User: How does an antibody grip a mostly helical surface where greasy side chains sit among acids and bases? My target is a DUF3791 domain-containing protein from Bacteroidales.

Target: MDLEINDKNLYLLLPGKVSRMVQIYSHEYNIPIIEALKRFYLSDTYKKLADETTKLWHYGAVALYQEFIDELKNKENENGNK

Starting Fv: VH: EVQLQESGTELVKPGASVKISCKASGYSSLDYLMHWVKQRPEQGLEWIGYISMKNLNTKYNEKFKVKATLTADQSSSTAYMQLNSLTSEDSAVYFCKRHDQLKLSDEYWGQGTTLTVSS VL: DIELTQSPSSLSASLGGKVTITCKASQDINDFLGWYQHKPGKGPRLLIHYTVLLEPGIPSRFRGSGSGRDYSFSISNLEGGDIATYYCLQKYQGYTFGGGTKLEIK

Predicted complex (target, then binder):
Amino acid sequence: MDLEINDKNLYLLLPGKVSRMVQIYSHEYNIPIIEALKRFYLSDTYKKLADETTKLWHYGAVALYQEFIDELKNKENENGNK
Amino acid sequence: EVQLQESGTELVKPGASVKISCKASGYSSLDYLMHWVKQRPEQGLEWIGYISMKNLNTKYNEKFKVKATLTADQSSSTAYMQLNSLTSEDSAVYFCKRHDQLKLSDEYWGQGTTLTVSS
Amino acid sequence: DIELTQSPSSLSASLGGKVTITCKASQDINDFLGWYQHKPGKGPRLLIHYTVLLEPGIPSRFRGSGSGRDYSFSISNLEGGDIATYYCLQKYQGYTFGGGTKLEIK
């Protein structure tokens, strides 16, 4: 990826809802925007979003953010208990 | 299970300095921020600053930029806050707070360190 | 720096009732506002982040709302365990707590 992705151009490369969701995540957790984007694209939430049959594409940015955060916290619970 | 253990209650004289510690246990990763928060009964809570345990970068509330110095020992997972030129206004309970950046745990708070500055 | 004006500074209410606390920012904080509960002898507890999102284990009788500069927090069906001081926190630019609201229950 030769284009440097930053807060100003993320929305040009992603649907507006995904771009806003990643910006919320990045800001809430003090994670660089590129790192936040990479984590989202590796997530099960993204896989569901990319599958039109799940209908997550119709969710607003905050709903997508909640879904992603819930996934991450669920994975933490599975690992943190051991 | 993550736990934060702060150093014990301190009684100090005006003009002195104090160094409060906050040791994280139960999880060895350094991918988190350690925040410091001041509590006074009549003034409520104030954010002091944070230090990144991974790269030791700091950010301060401008109000505390001269008063507080944040450091850390990565090998012991311990964060430190030094408070300088103590006055009675520095008498407070000081909390450390861990904010994970890779594992999205709930926030973790220390038990609080009571600092009393008396003449 | 961003200031948060939290109102009221204290409340007294009855069990089973409802209270509302407001938090007004000195500038638009783009919904980056959380709510904390603080009980004596314990560290603060995050209840709500990003204006509306309940933290795990927090019952739905706690609710946040607002946008721009104006934010609200409510507790319905008050219980004795809700006796605490509540704080808003903005994290849009730096970190600023509101002045706090002491809740007492009759």

Reply: It has to cover nonpolar patches while leaving charges with partners or water. Every structure and binding effect here is computed, not measured. H: and L: mark the antibody's heavy and light chains, target residues have no prefix, and numbering is sequential along each chain. Each mutant is built on and compared with the reference, the best design so far.

User: H:K103F+L:Q93N: good idea or bad idea for binding?

Reply: Good idea: predicted affinity rises, and this becomes the reference. In CDR-H3, phenylalanine rests against E76 as lysine does, and H:H99 gains a hydrogen bond to the E28 backbone. Neither residue at L:93 makes steady contact, but credit belongs to the pair.

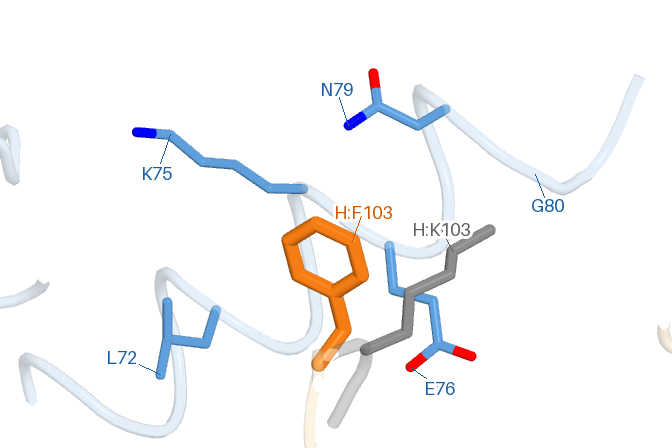
H:K103F near K75 and E76, with the old side chain gray, the new orange and target residues blue. Only one of the repeated predictions is pictured each time, with dashes for its possible hydrogen bonds; the discussion ignores those that don't recur across predictions.

User: Does H:L104E+L:Y50L improve binding?

Reply: No, a large predicted regression. H:L104 nestles among Y25, Y29, L72 and K73, whereas glutamate only grazes K73, plausibly because burying its charge is costly. In CDR-L2, leucine loses tyrosine's hydrogen bond to R20, and the whole pose shifts.

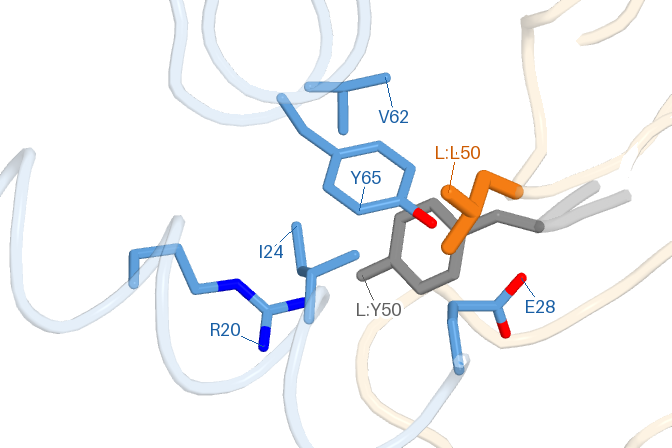
L:Y50L near R20, I24 and V62.

User: Should I prioritize H:S105Y+L:Y50Q?

Reply: No, expected binding falls sharply. In the reference, the H:S105 backbone hydrogen-bonds to E76, and L:Y50 meets R20, I24 and V62. The mutant cannot be placed reliably, so its contacts offer no explanation.

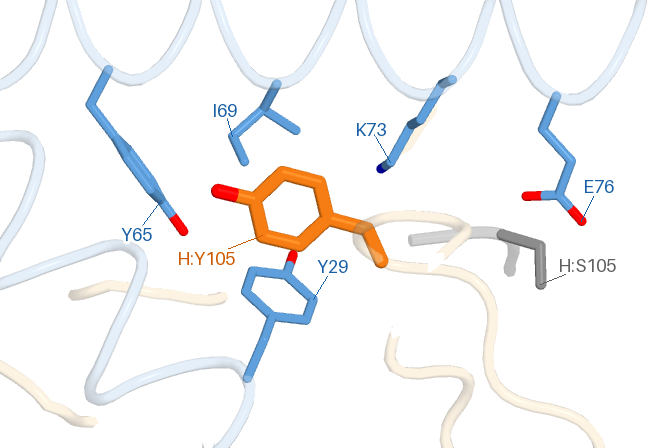
H:S105Y overlaid on the reference pose, near K73 and E76.

User: Is H:L104I+L:K91R a good idea?

Reply: A bad one; modelled binding drops. Isoleucine trades Y25 for I69 and adds a backbone hydrogen bond to E76. In CDR-L3, arginine keeps the E28 salt bridge but loses lysine's packing there and its hydrogen bonds with H27 and E28. Matching hydrophobicity and charge apparently does not guarantee fit.

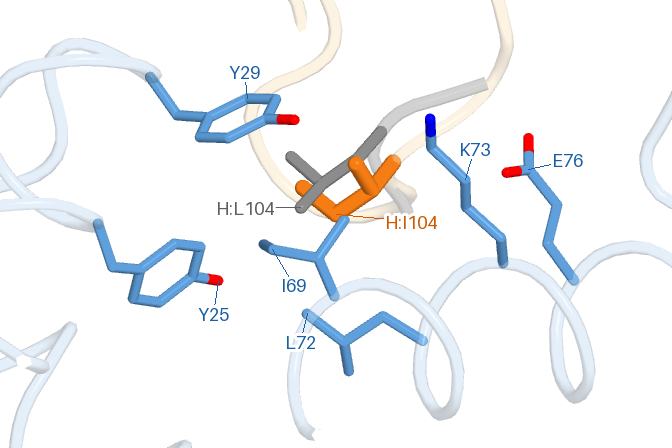
H:L104I near Y25, Y29 and I69.

User: Is H:N55D+L:L53I an improvement?

Reply: Yes, a predicted improvement, and the new reference. H:55 in CDR-H2 has no steady contact either way. Isoleucine in CDR-L2 keeps Y65 and Q66 but leaves V62, and the L:E55 salt bridge to K73 disappears. These contacts do not explain the gain.

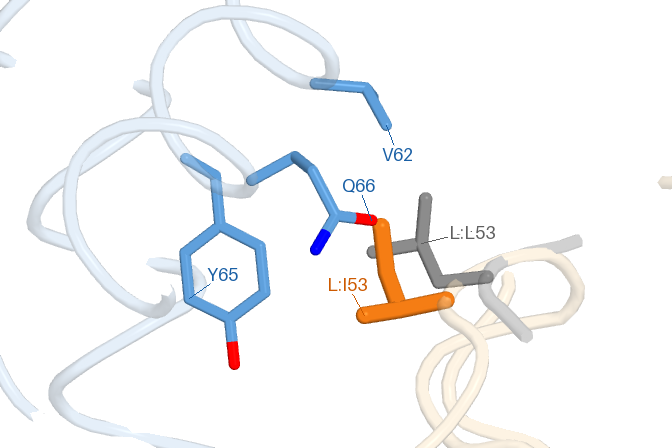
L:L53I beside V62, Y65 and Q66.

User: Does L:F32K+L:I53L deserve priority?

Reply: No, computed binding falls steeply, and no reliable pose emerges. Lysine replaces a CDR-L1 ring lying across I24, H27 and E28. Since earlier designs dock with L:L53, lysine is the likelier cause, though it is not tested alone.

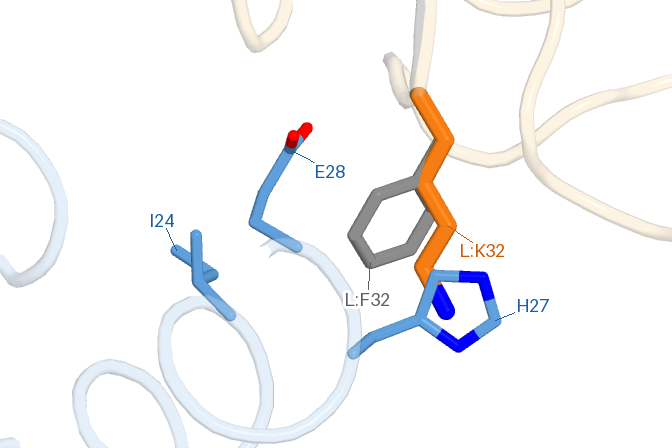
L:F32K overlaid on the reference pose, near I24, H27 and E28.

User: H:H99L: good idea or bad?

Reply: Good: predicted affinity rises, making this the reference. This CDR-H3 position still touches Y29 but gives up its hydrogen bond to the E28 backbone, and H:L102 loses its backbone bond to R39. In exchange, H:Q101 bonds to the Y29 backbone, H:F103 reaches K75 and L:E55 regains K73. A nonpolar neighbour for Y29 may let the loop settle better.

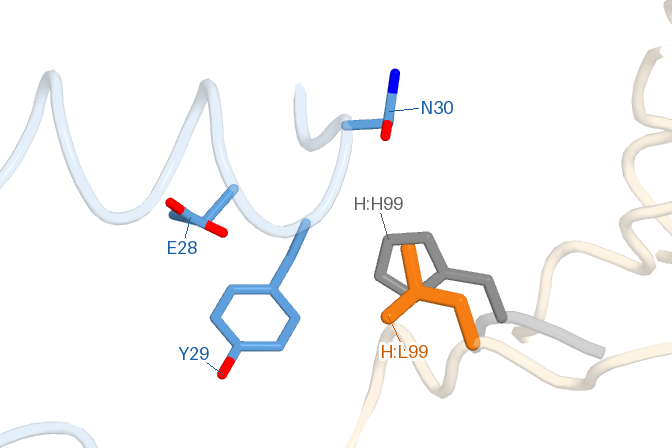
H:H99L beside E28, Y29 and N30.

User: Does H:L104V improve binding?

Reply: No, it is a predicted regression. Valine keeps Y25, Y29, L72 and K73 but misses I69, and H:Q101 loses its bond to Y29. New backbone hydrogen bonds to E76 and, from H:L102, to R39 apparently cannot make up for leucine's fit.

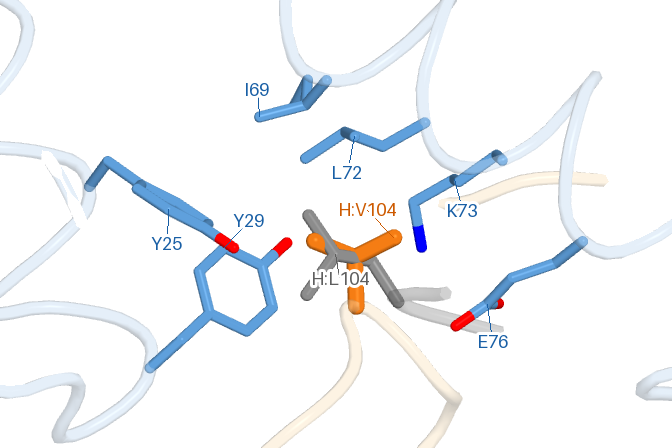
H:L104V near Y29, I69 and L72.

User: Should I prioritize H:Y50F+L:Y50V?

Reply: No, expected binding falls. In CDR-H2, phenylalanine sits more firmly against N30. The light-chain valine retains I24 and adds E28 but cannot hydrogen-bond to R20. That loss may outweigh the added packing, though the mutations are not separated.

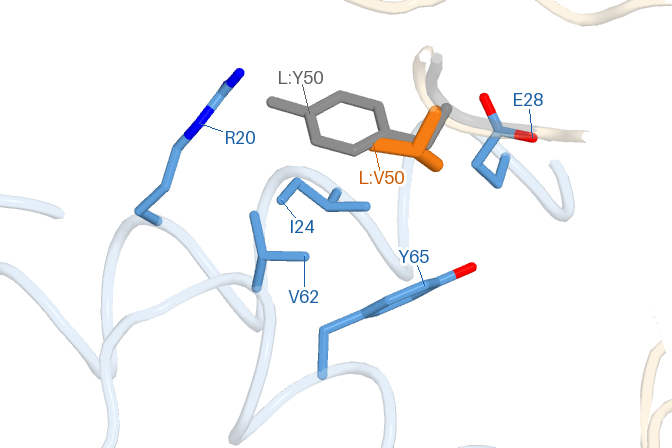
L:Y50V near R20, I24 and E28.

User: Is L:V52I+L:K91N good or bad for binding?

Reply: Neither, really; modelled binding holds steady, and the reference stays. L:52 only brushes V62 either way. Asparagine keeps the backbone bond to H27 and hydrogen-bonds to E28 without a salt bridge, suggesting that a neutral polar partner can serve.

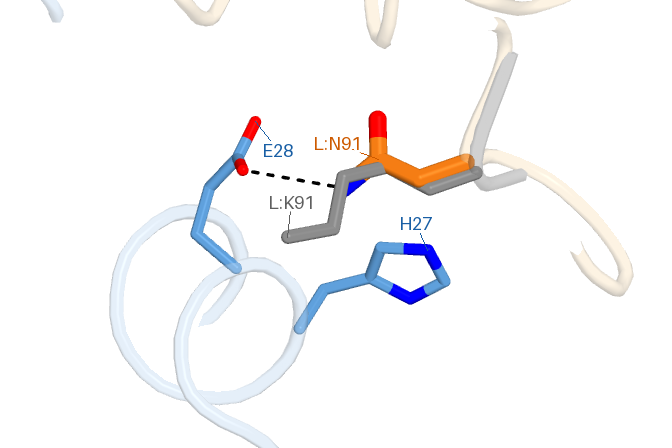
L:K91N beside H27 and E28.

User: Does H:L104F+L:E55Y represent an improvement?

Reply: No, a large computed regression. Phenylalanine keeps I69, L72 and K73 but loses Y25 and Y29, perhaps being too bulky for leucine's place. Tyrosine in CDR-L2 forfeits the K73 salt bridge, although H:D106 forms one instead.

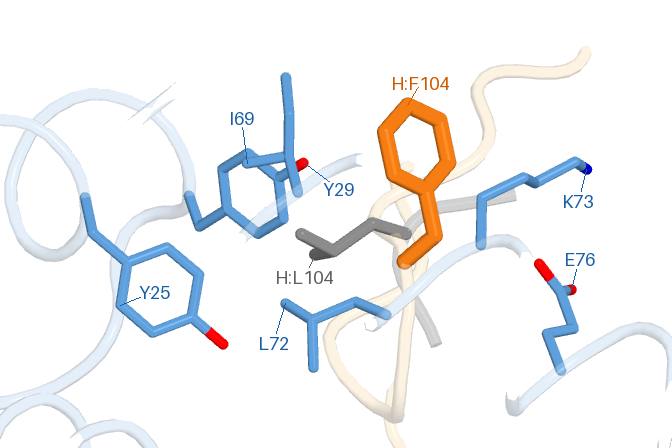
H:L104F near Y25, Y29 and L72.

User: Should H:F103W+L:Y95H be a priority?

Reply: There is no particular reason; predicted binding is about unchanged. The larger tryptophan adds L72 to K75 and E76, while histidine in CDR-L3 loses the hydrogen bond to N30. The effects may cancel, or both may be small.

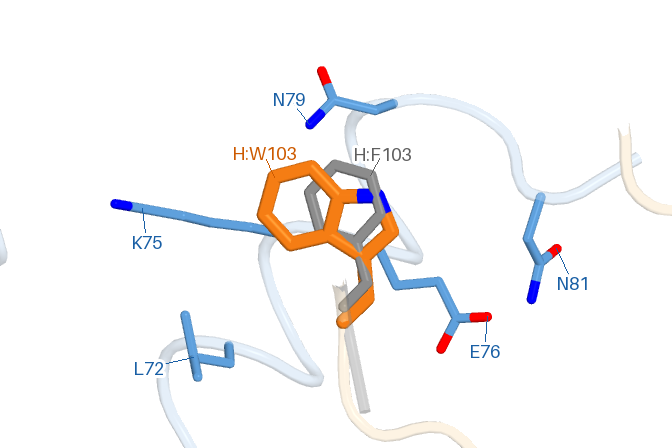
H:F103W near L72, K75 and E76.

User: L:F32Y: good idea or bad?

Reply: Neither; expected binding stays level. Tyrosine remains against H27 and E28 but leaves I24. This partly polar patch seems to accept either ring, with no benefit from the hydroxyl.

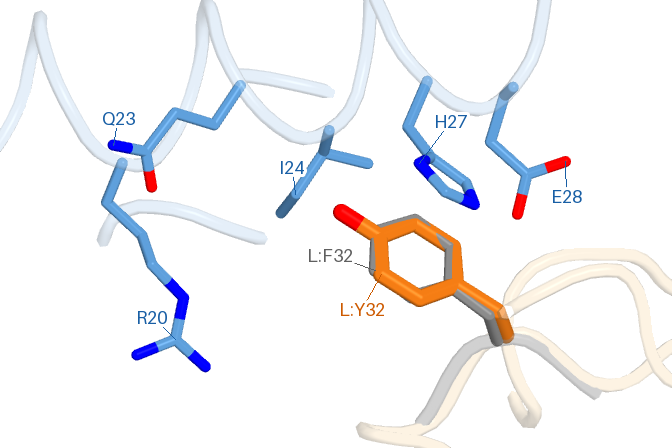
L:F32Y beside I24, H27 and E28.

User: Is H:D100I an improvement?

Reply: No, predicted binding is far worse. Both residues merely skim Y29, while H:F103 loses K75 and L:Y50 gains contact with E28. That hardly explains so large a drop; aspartate may instead support the shape of CDR-H3.

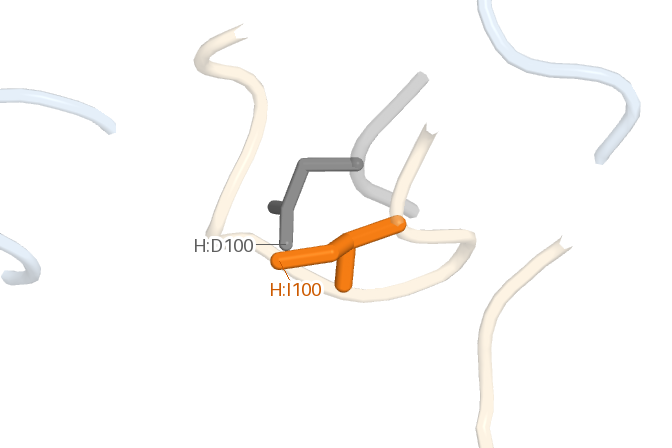
H:D100I, with no target residue close enough to draw.

User: Should I prioritize L:P56S+L:Y95N?

Reply: Not particularly; computed binding is much the same. Serine, like proline, scarcely reaches K73. Asparagine drops the N30 hydrogen bond, and packing elsewhere thins at Q66 and E28. The bond from L:Y95 again looks dispensable.

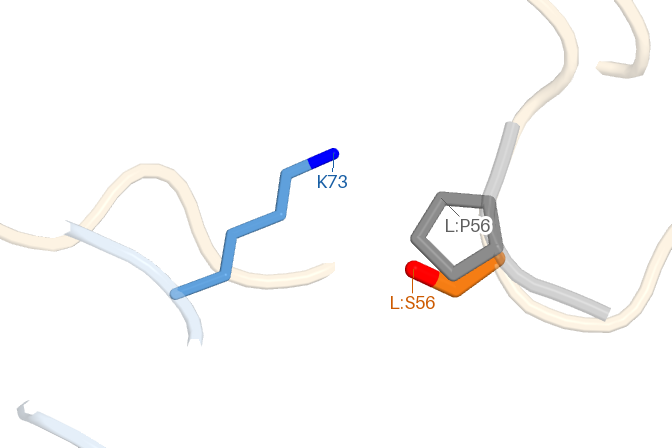
L:P56S near K73.

User: L:H49R+L:Y50D: good or bad for binding?

Reply: Bad; predicted binding drops sharply. Arginine at framework position L:49 forms a salt bridge with E28, and aspartate forms one with R20. However, histidine's packing and hydrogen bond with Y65 vanish, L:F32 moves off I24 and E28, and L:E55 loses K73. The new charge pairs may not repay the lost contacts and the cost of shedding water.

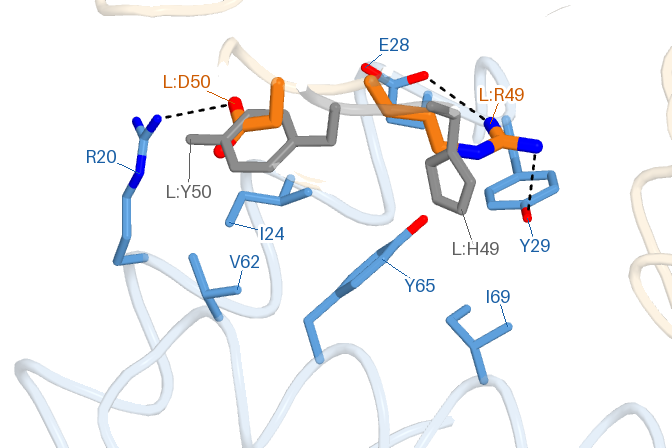
L:H49R+L:Y50D near R20, E28 and Y65.

User: Which design is best overall?

Reply: The one carrying H:N55D+H:H99L+H:K103F+L:L53I+L:Q93N. Its predicted binding is far better than the start's, and its interface is modelled with confidence.

Final Fv: VH: EVQLQESGTELVKPGASVKISCKASGYSSLDYLMHWVKQRPEQGLEWIGYISMKDLNTKYNEKFKVKATLTADQSSSTAYMQLNSLTSEDSAVYFCKRLDQLFLSDEYWGQGTTLTVSS VL: DIELTQSPSSLSASLGGKVTITCKASQDINDFLGWYQHKPGKGPRLLIHYTVILEPGIPSRFRGSGSGRDYSFSISNLEGGDIATYYCLQKYNGYTFGGGTKLEIK

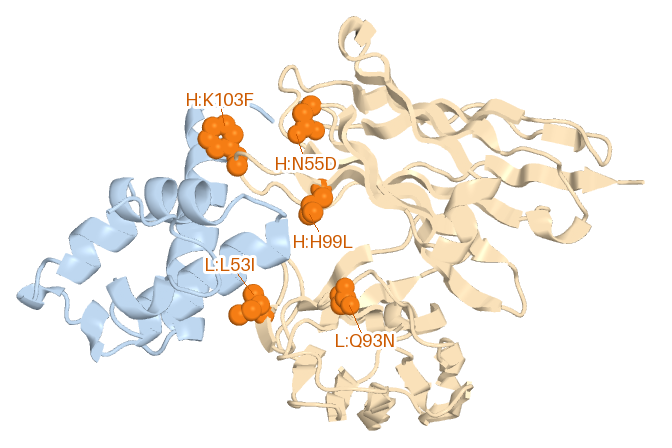
The final complex, with the target pale blue, the binder pale orange and mutated side chains as orange spheres.

User: What does this target want from a binder?

Reply: The predictions favor nonpolar CDR-H3 contacts: leucine at H:99 against Y29, an aromatic ring at H:103 beside K75 and E76, and leucine at H:104 among Y25, Y29, I69, L72 and K73. Around them, H:Q101 and H:S105 supply hydrogen bonds, and H:D100 is worth keeping despite its minimal contact.

On the light chain, they favor an aromatic ring at L:32, histidine at L:49 and isoleucine at L:53 against Y65, tyrosine at L:50 for R20, glutamate at L:55 for K73, and lysine or asparagine at L:91 for E28. Most of these preferences come from paired mutations, so they are less certain.

The predictions argue against charging, shrinking or enlarging H:L104, and against trading well-packed rings for extra salt bridges.